Student: What is the starting design, and how does it sit on its target?

Tutor: It is a nanobody against a helix-turn-helix protein from Actinomycetota. All structures and outcomes here are computed, and none is measured.

Student: So these are the chains, with the nanobody numbered sequentially rather than by an antibody scheme.

Target: MDSSSSVSIGLRIASMRGFRRLTQEQLGGMVGVTKQTVSGWEHGKRTPDSDMLAKICRALDCSADYIIGLSDTPNGHFAGRA

Starting nanobody: QVQLVESGGGLVQSGDSLRLSCTASGRISDFLAIGWYRQAPGKRRELVADILINGFLYYADSVKGRFTISRDNTKDTVYLQMNSLKPEDTAVYYCNALDKDSDEFYWGKGTQVTVSS

Predicted structure:
Amino acid sequence: MDSSSSVSIGLRIASMRGFRRLTQEQLGGMVGVTKQTVSGWEHGKRTPDSDMLAKICRALDCSADYIIGLSDTPNGHFAGRA
Amino acid sequence: QVQLVESGGGLVQSGDSLRLSCTASGRISDFLAIGWYRQAPGKRRELVADILINGFLYYADSVKGRFTISRDNTKDTVYLQMNSLKPEDTAVYYCNALDKDSDEFYWGKGTQVTVSS
Repeated sequence: MDSSSSVSIGLRIASMRGFRRLTQEQLGGMVGVTKQTVSGWEHGKRTPDSDMLAKICRALDCSADYIIGLSDTPNGHFAGRA
Repeated sequence: QVQLVESGGGLVQSGDSLRLSCTASGRISDFLAIGWYRQAPGKRRELVADILINGFLYYADSVKGRFTISRDNTKDTVYLQMNSLKPEDTAVYYCNALDKDSDEFYWGKGTQVTVSS
């Protein structure tokens, strides 16, 4: 259900932000939102739309499949391919 | 303010093992990430191993298969088991964490690991 999915997406955003050692303010600045919006995603109160999800994945250098729960591997088909 | 204290470093020979500990003054379950960096003389500090809040484990390619990161939440301690040590592993090893609530980074003072050939 959407609330369970929103919490899982939020936890994965927070986990990758932690891995990249970014504050919520820093991630927000990278994708053009406030710290409060990032906090809303991470606590499952908001879910980023597809355009925002792309920005988040580029900023965190991870796959969208990981963030939305389709993969358990943070390095995905769309993240940072050389 | 959280404090991180590393221990377990020392001088060992190539092929030996060491286990590093990082004990936090706060609960390690409250960190988005906690892990180990290292810095050799004349080199940039590099991430060696990390534990993320969702349980994901990261290892640098240079240490995969030799190093194991783990944690004990009841002791608020993170461990780095270092097996098959090489002279290239000589560095100061630092514990680092990002606190979920304060959004602040904490560094330990570091522990020296020296691996002789």

Tutor: Yes. The binder's CDR1 and CDR2 lie along the target helix running from L11 to F19, with framework L47 also touching target F19. Binder D50 forms a salt bridge with R21 in the target's following loop. CDR3 covers that loop and reaches target R17 and Q24.

Student: What happens in the first trial, I53L in CDR2?

Tutor: It is predicted to weaken binding. Isoleucine rests against target S15, whereas leucine only grazes it. The two are equal in size but branch differently, so shape may be responsible.

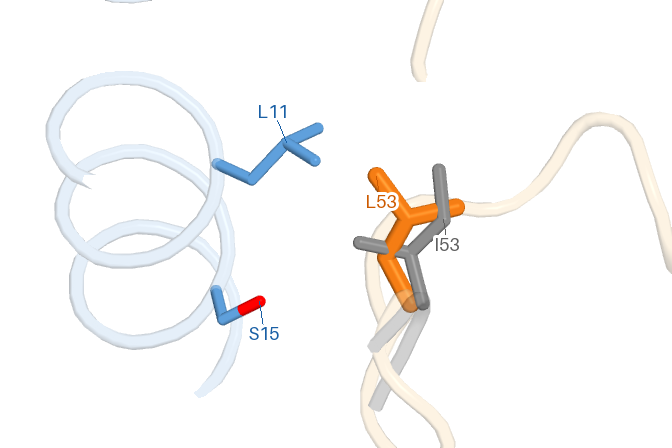
I53L beside target L11 and S15, with the old side chain gray, the new one orange and target residues blue. Dashes in these pictures mark polar contacts in a single prediction; some don't hold up in repeat predictions, and the text doesn't count them.

Student: And Y58W, further along CDR2?

Tutor: Predicted binding is about the same. Tyrosine packs against target F19, and the larger tryptophan reaches F78 as well. Elsewhere, binder F56 gains target R81 while binder L98 loses target R21, so the changes may offset each other. The parent sequence, our best so far, stays as it is.

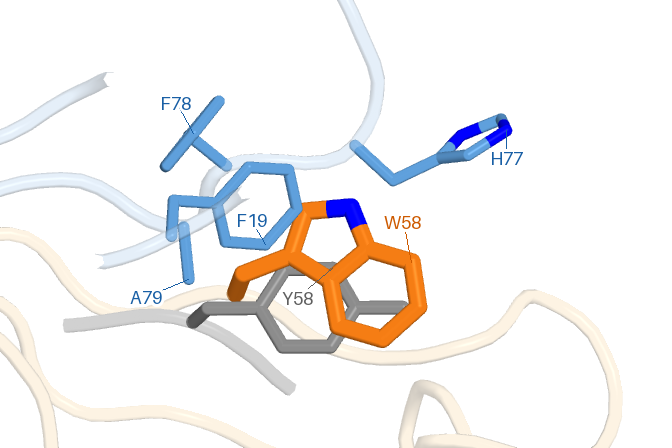
Y58W with target F19, H77, F78 and A79.

Student: What about N54D in the same loop?

Tutor: That replacement is predicted to strengthen binding. Asparagine touches target L11 and hydrogen-bonds to S15 and Y66. Aspartate keeps all this, packs against S15 and adds a salt bridge to target R12. Either the charge or the closer fit might help, though the contacts don't establish which. N54D enters the parent sequence.

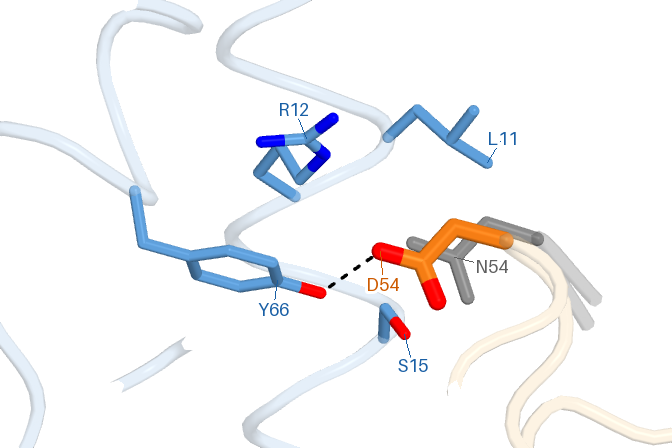
N54D among target L11, R12, S15 and Y66.

Student: How does L52G in CDR2 fare?

Tutor: It is far less likely to bind, by the model. Leucine lies across target S15 and F19, while glycine scarcely reaches S15, and binder D54 loses its salt bridge to target R12. Removing the side chain probably leaves a gap against the helix and loosens the loop.

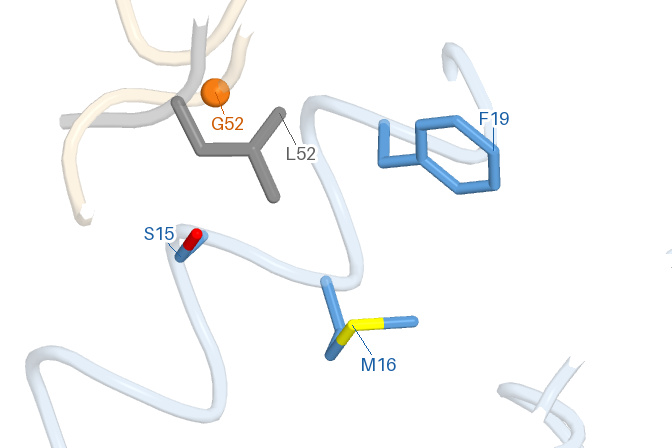
L52G next to target S15, M16 and F19.

Student: Still in CDR2, what does F56E do?

Tutor: It is predicted to diminish binding. In the parent sequence, the ring rests on target T73 and P74. Glutamate only brushes Y66 and D72, and the bridge from binder D54 to target R12 again disappears. A ring plausibly suits the proline surface better than an acid placed near another acid.

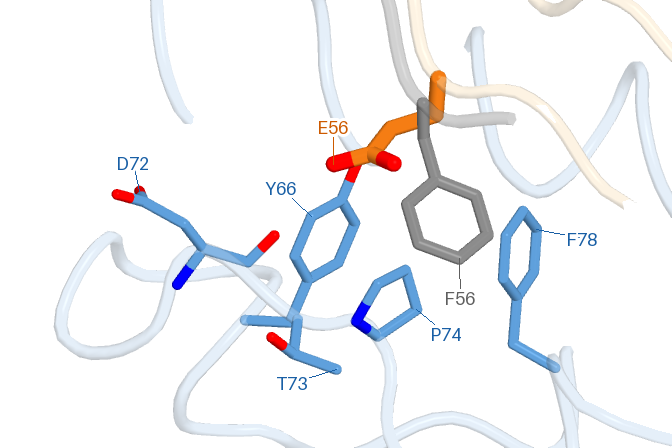
F56E with target Y66, D72, T73, P74 and F78.

Student: What about A33G in CDR1?

Tutor: Binding is predicted to weaken. Alanine's methyl group sits against target G18, whereas glycine makes only glancing contact with G18 and R21. Since G18 has no side chain, the methyl probably fills the shallow space above it.

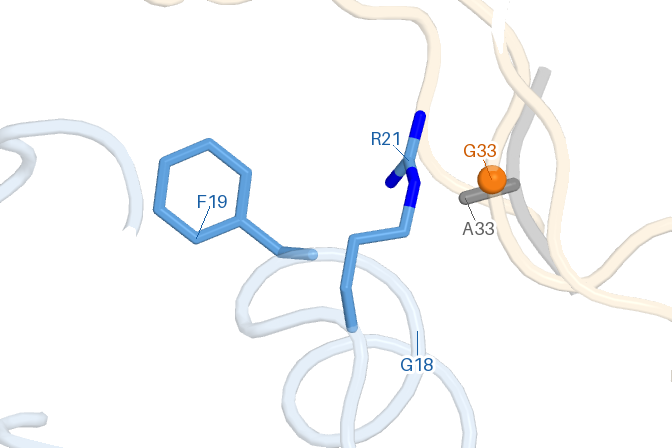
A33G facing target G18, F19 and R21.

Student: And its neighbor, with I34Q?

Tutor: Predicted binding hardly changes, so isoleucine stays. Both residues merely skim target R21, which suggests this position contributes little directly to the interface.

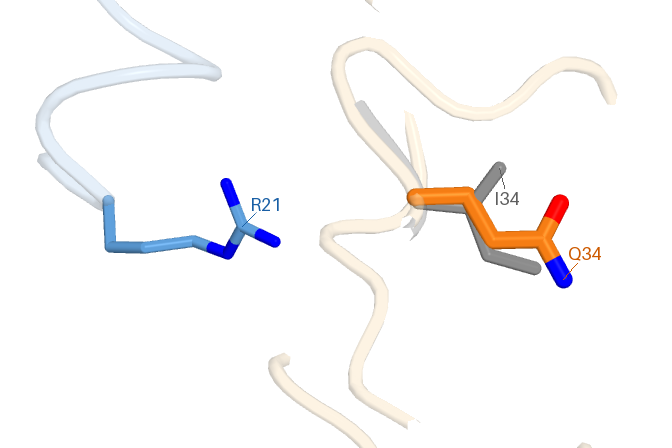
I34Q near target R21.

Student: What comes of Y58L in CDR2?

Tutor: It is predicted to weaken binding sharply. In the current parent sequence, tyrosine contacts target F19 and F78, but leucine reaches only F19. Since tryptophan is tolerated, I infer that the position needs a broad aromatic side chain to span these rings.

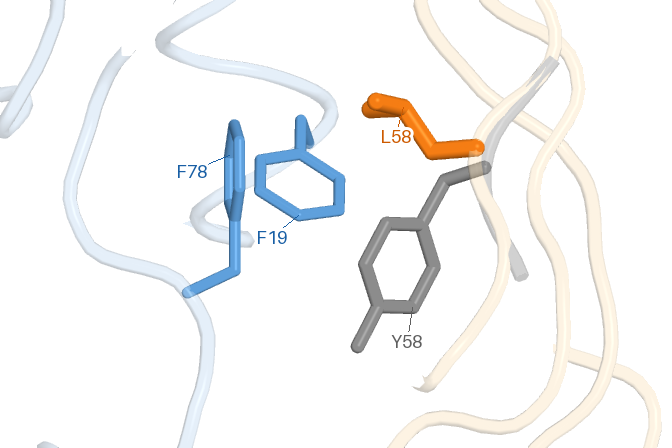
Y58L beside target F19 and F78.

Student: How about A33K, back in CDR1?

Tutor: The model makes it much less likely to bind. Alanine fits against target G18, but the lysine variant has no reliable placement, so its contacts are unknown. A long, positive side chain may be hard to accommodate in a tight space near target R21.

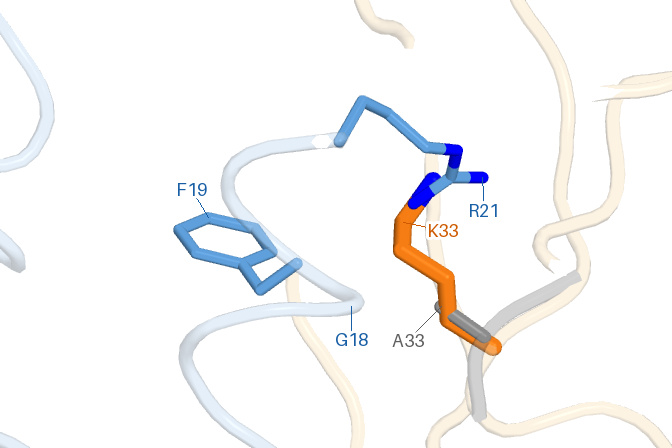
A33K laid onto the parent sequence's pose, with target G18, F19 and R21.

Student: What does L98F do in CDR3?

Tutor: It is predicted to boost binding. Leucine packs against target R21, while phenylalanine also covers G18 and L22. Although binder F105 loses target T23, the flat ring seems to fill the junction of helix and loop more fully. The parent sequence now carries N54D/L98F.

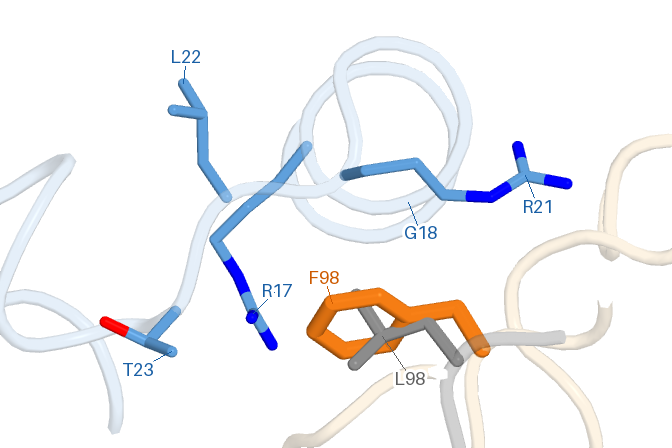
L98F with target R17, G18, R21, L22 and T23.

Student: And D50V in CDR2?

Tutor: Predicted binding is greatly diminished. Aspartate packs against target F19 and pairs with the positive charge of R21. With valine, the model cannot settle on a trustworthy pose. Losing the arginine's charge partner is a likely cause.

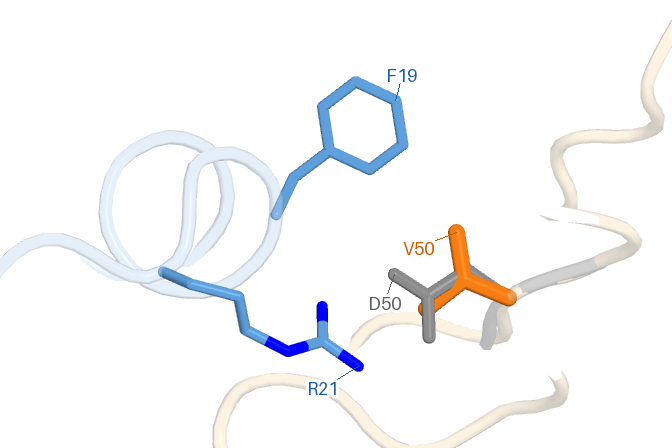
D50V laid onto the parent sequence's pose, beside target F19 and R21.

Student: What happens with A33V in CDR1?

Tutor: It is predicted to weaken binding substantially. Valine extends alanine's contact with target G18 to F19 and R21, and binder Y37 now touches R21 too. However, binder N96 loses its backbone hydrogen bond to that arginine. The extra bulk may disturb the arrangement around R21, so more contact need not mean a better fit.

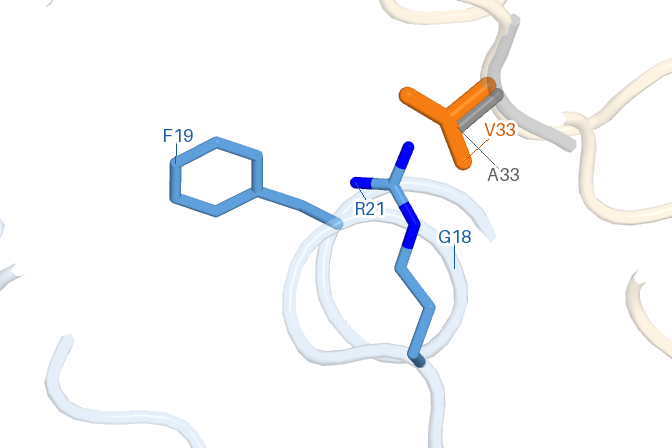
A33V against target G18, F19 and R21.

Student: How does I53E in CDR2 turn out?

Tutor: Binding is predicted to stay roughly level, and the replacement is not kept. Isoleucine now contacts target L11 and S15, while glutamate keeps only L11. Binder D54's hydrogen bond to target S15 becomes a backbone one. The contacts don't explain why glutamate is tolerated when leucine, in an earlier parent sequence, is not.

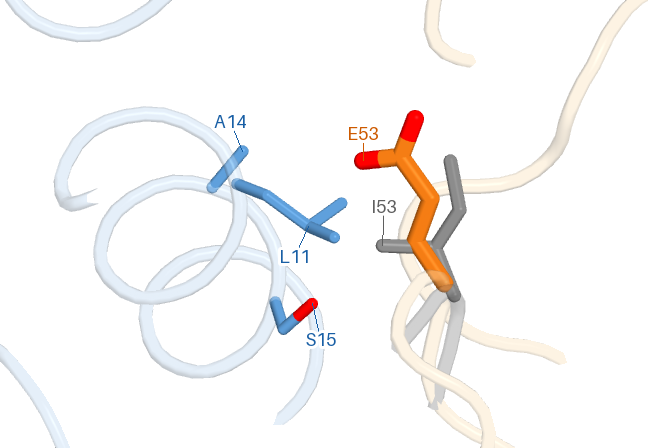
I53E near target L11, A14 and S15.

Student: What about D50S in CDR2?

Tutor: This variant is far less likely to bind, by the model. Aspartate's contacts with target F19 and R21 give way to an uncertain pose, as with valine. Serine can hydrogen-bond but is neutral, which suggests polarity alone cannot substitute for the salt bridge.

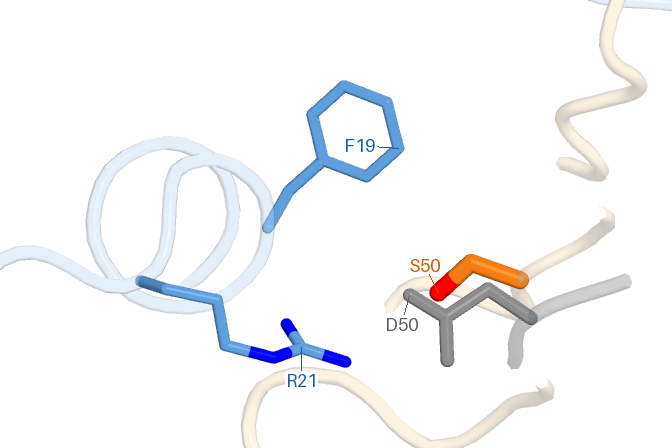
D50S laid onto the parent sequence's pose, with target F19 and R21.

Student: And D54T in that loop?

Tutor: There is little change in predicted binding, so aspartate remains. Threonine keeps the packing against target L11 and S15 but lacks the salt bridge to R12 and the hydrogen bonds to S15 and Y66. Those polar links therefore look dispensable. The packing on S15, which asparagine lacks, may matter more.

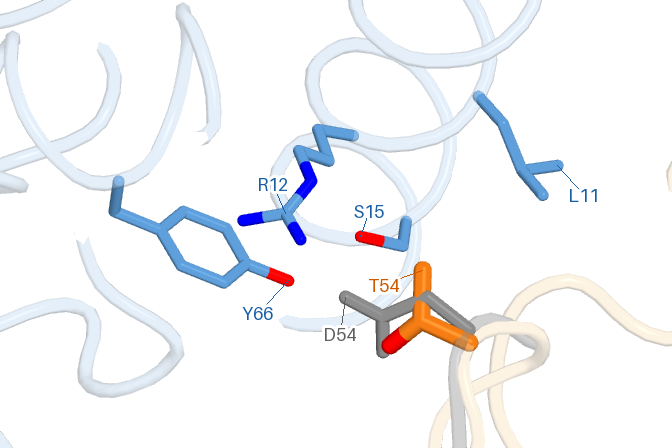
D54T among target L11, R12, S15 and Y66.

Student: What does D103M do in CDR3?

Tutor: It is predicted to diminish binding severely. Aspartate forms a salt bridge with target R17, packs against T23 and Q24, and hydrogen-bonds to the Q24 backbone. With methionine the binder shifts, and this residue meets target A14, E42 and H43 instead. Binder L32 moves onto target L11 and S15, both L32 and A33 leave target G18, and binder D50 loses target F19. The aspartate apparently helps fix the whole orientation.

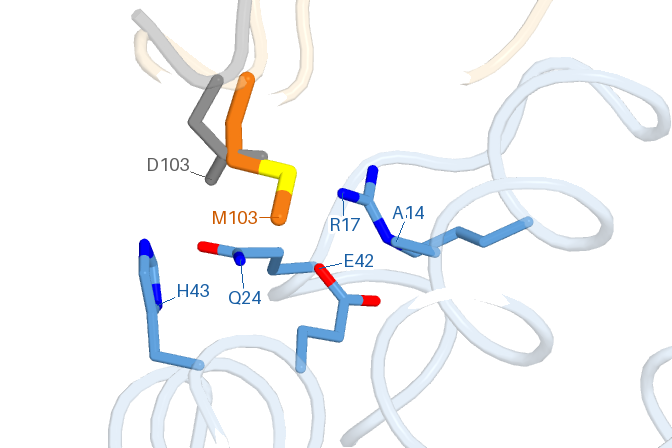
D103M, with the old binder laid onto the new pose, near target A14, R17, Q24, E42 and H43.

Student: Which design comes out best overall?

Tutor: The one carrying N54D/L98F. It has a confidently modelled interface and is predicted to bind much more strongly than the starting design.

Final nanobody: QVQLVESGGGLVQSGDSLRLSCTASGRISDFLAIGWYRQAPGKRRELVADILIDGFLYYADSVKGRFTISRDNTKDTVYLQMNSLKPEDTAVYYCNAFDKDSDEFYWGKGTQVTVSS

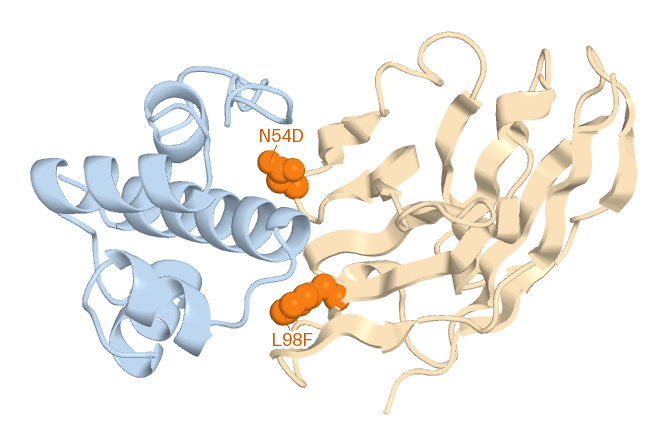
The whole final complex, with the target pale blue, the binder pale orange and the side chains changed by N54D/L98F as orange spheres.

Student: So what does this target want from a binder?

Tutor: The predictions favor acids at binder positions 50 and 103, paired with target R21 and R17. Between helix and loop, they favor phenylalanine at binder 98. Along the helix they favor alanine at 33 over target G18, leucine at 52 across target S15 and F19, and tyrosine or tryptophan at 58 against target F19 and F78. Phenylalanine at 56 suits target P74.

There is more freedom at binder 54, where aspartate and threonine both fit, and at 34, which accepts glutamine. Position 53 takes isoleucine or glutamate, though leucine fares worse. The predictions argue against neutral replacements at 50 or 103, anything larger or smaller than alanine at 33, an acid at 56, and trimming the side chains at 52 or 58.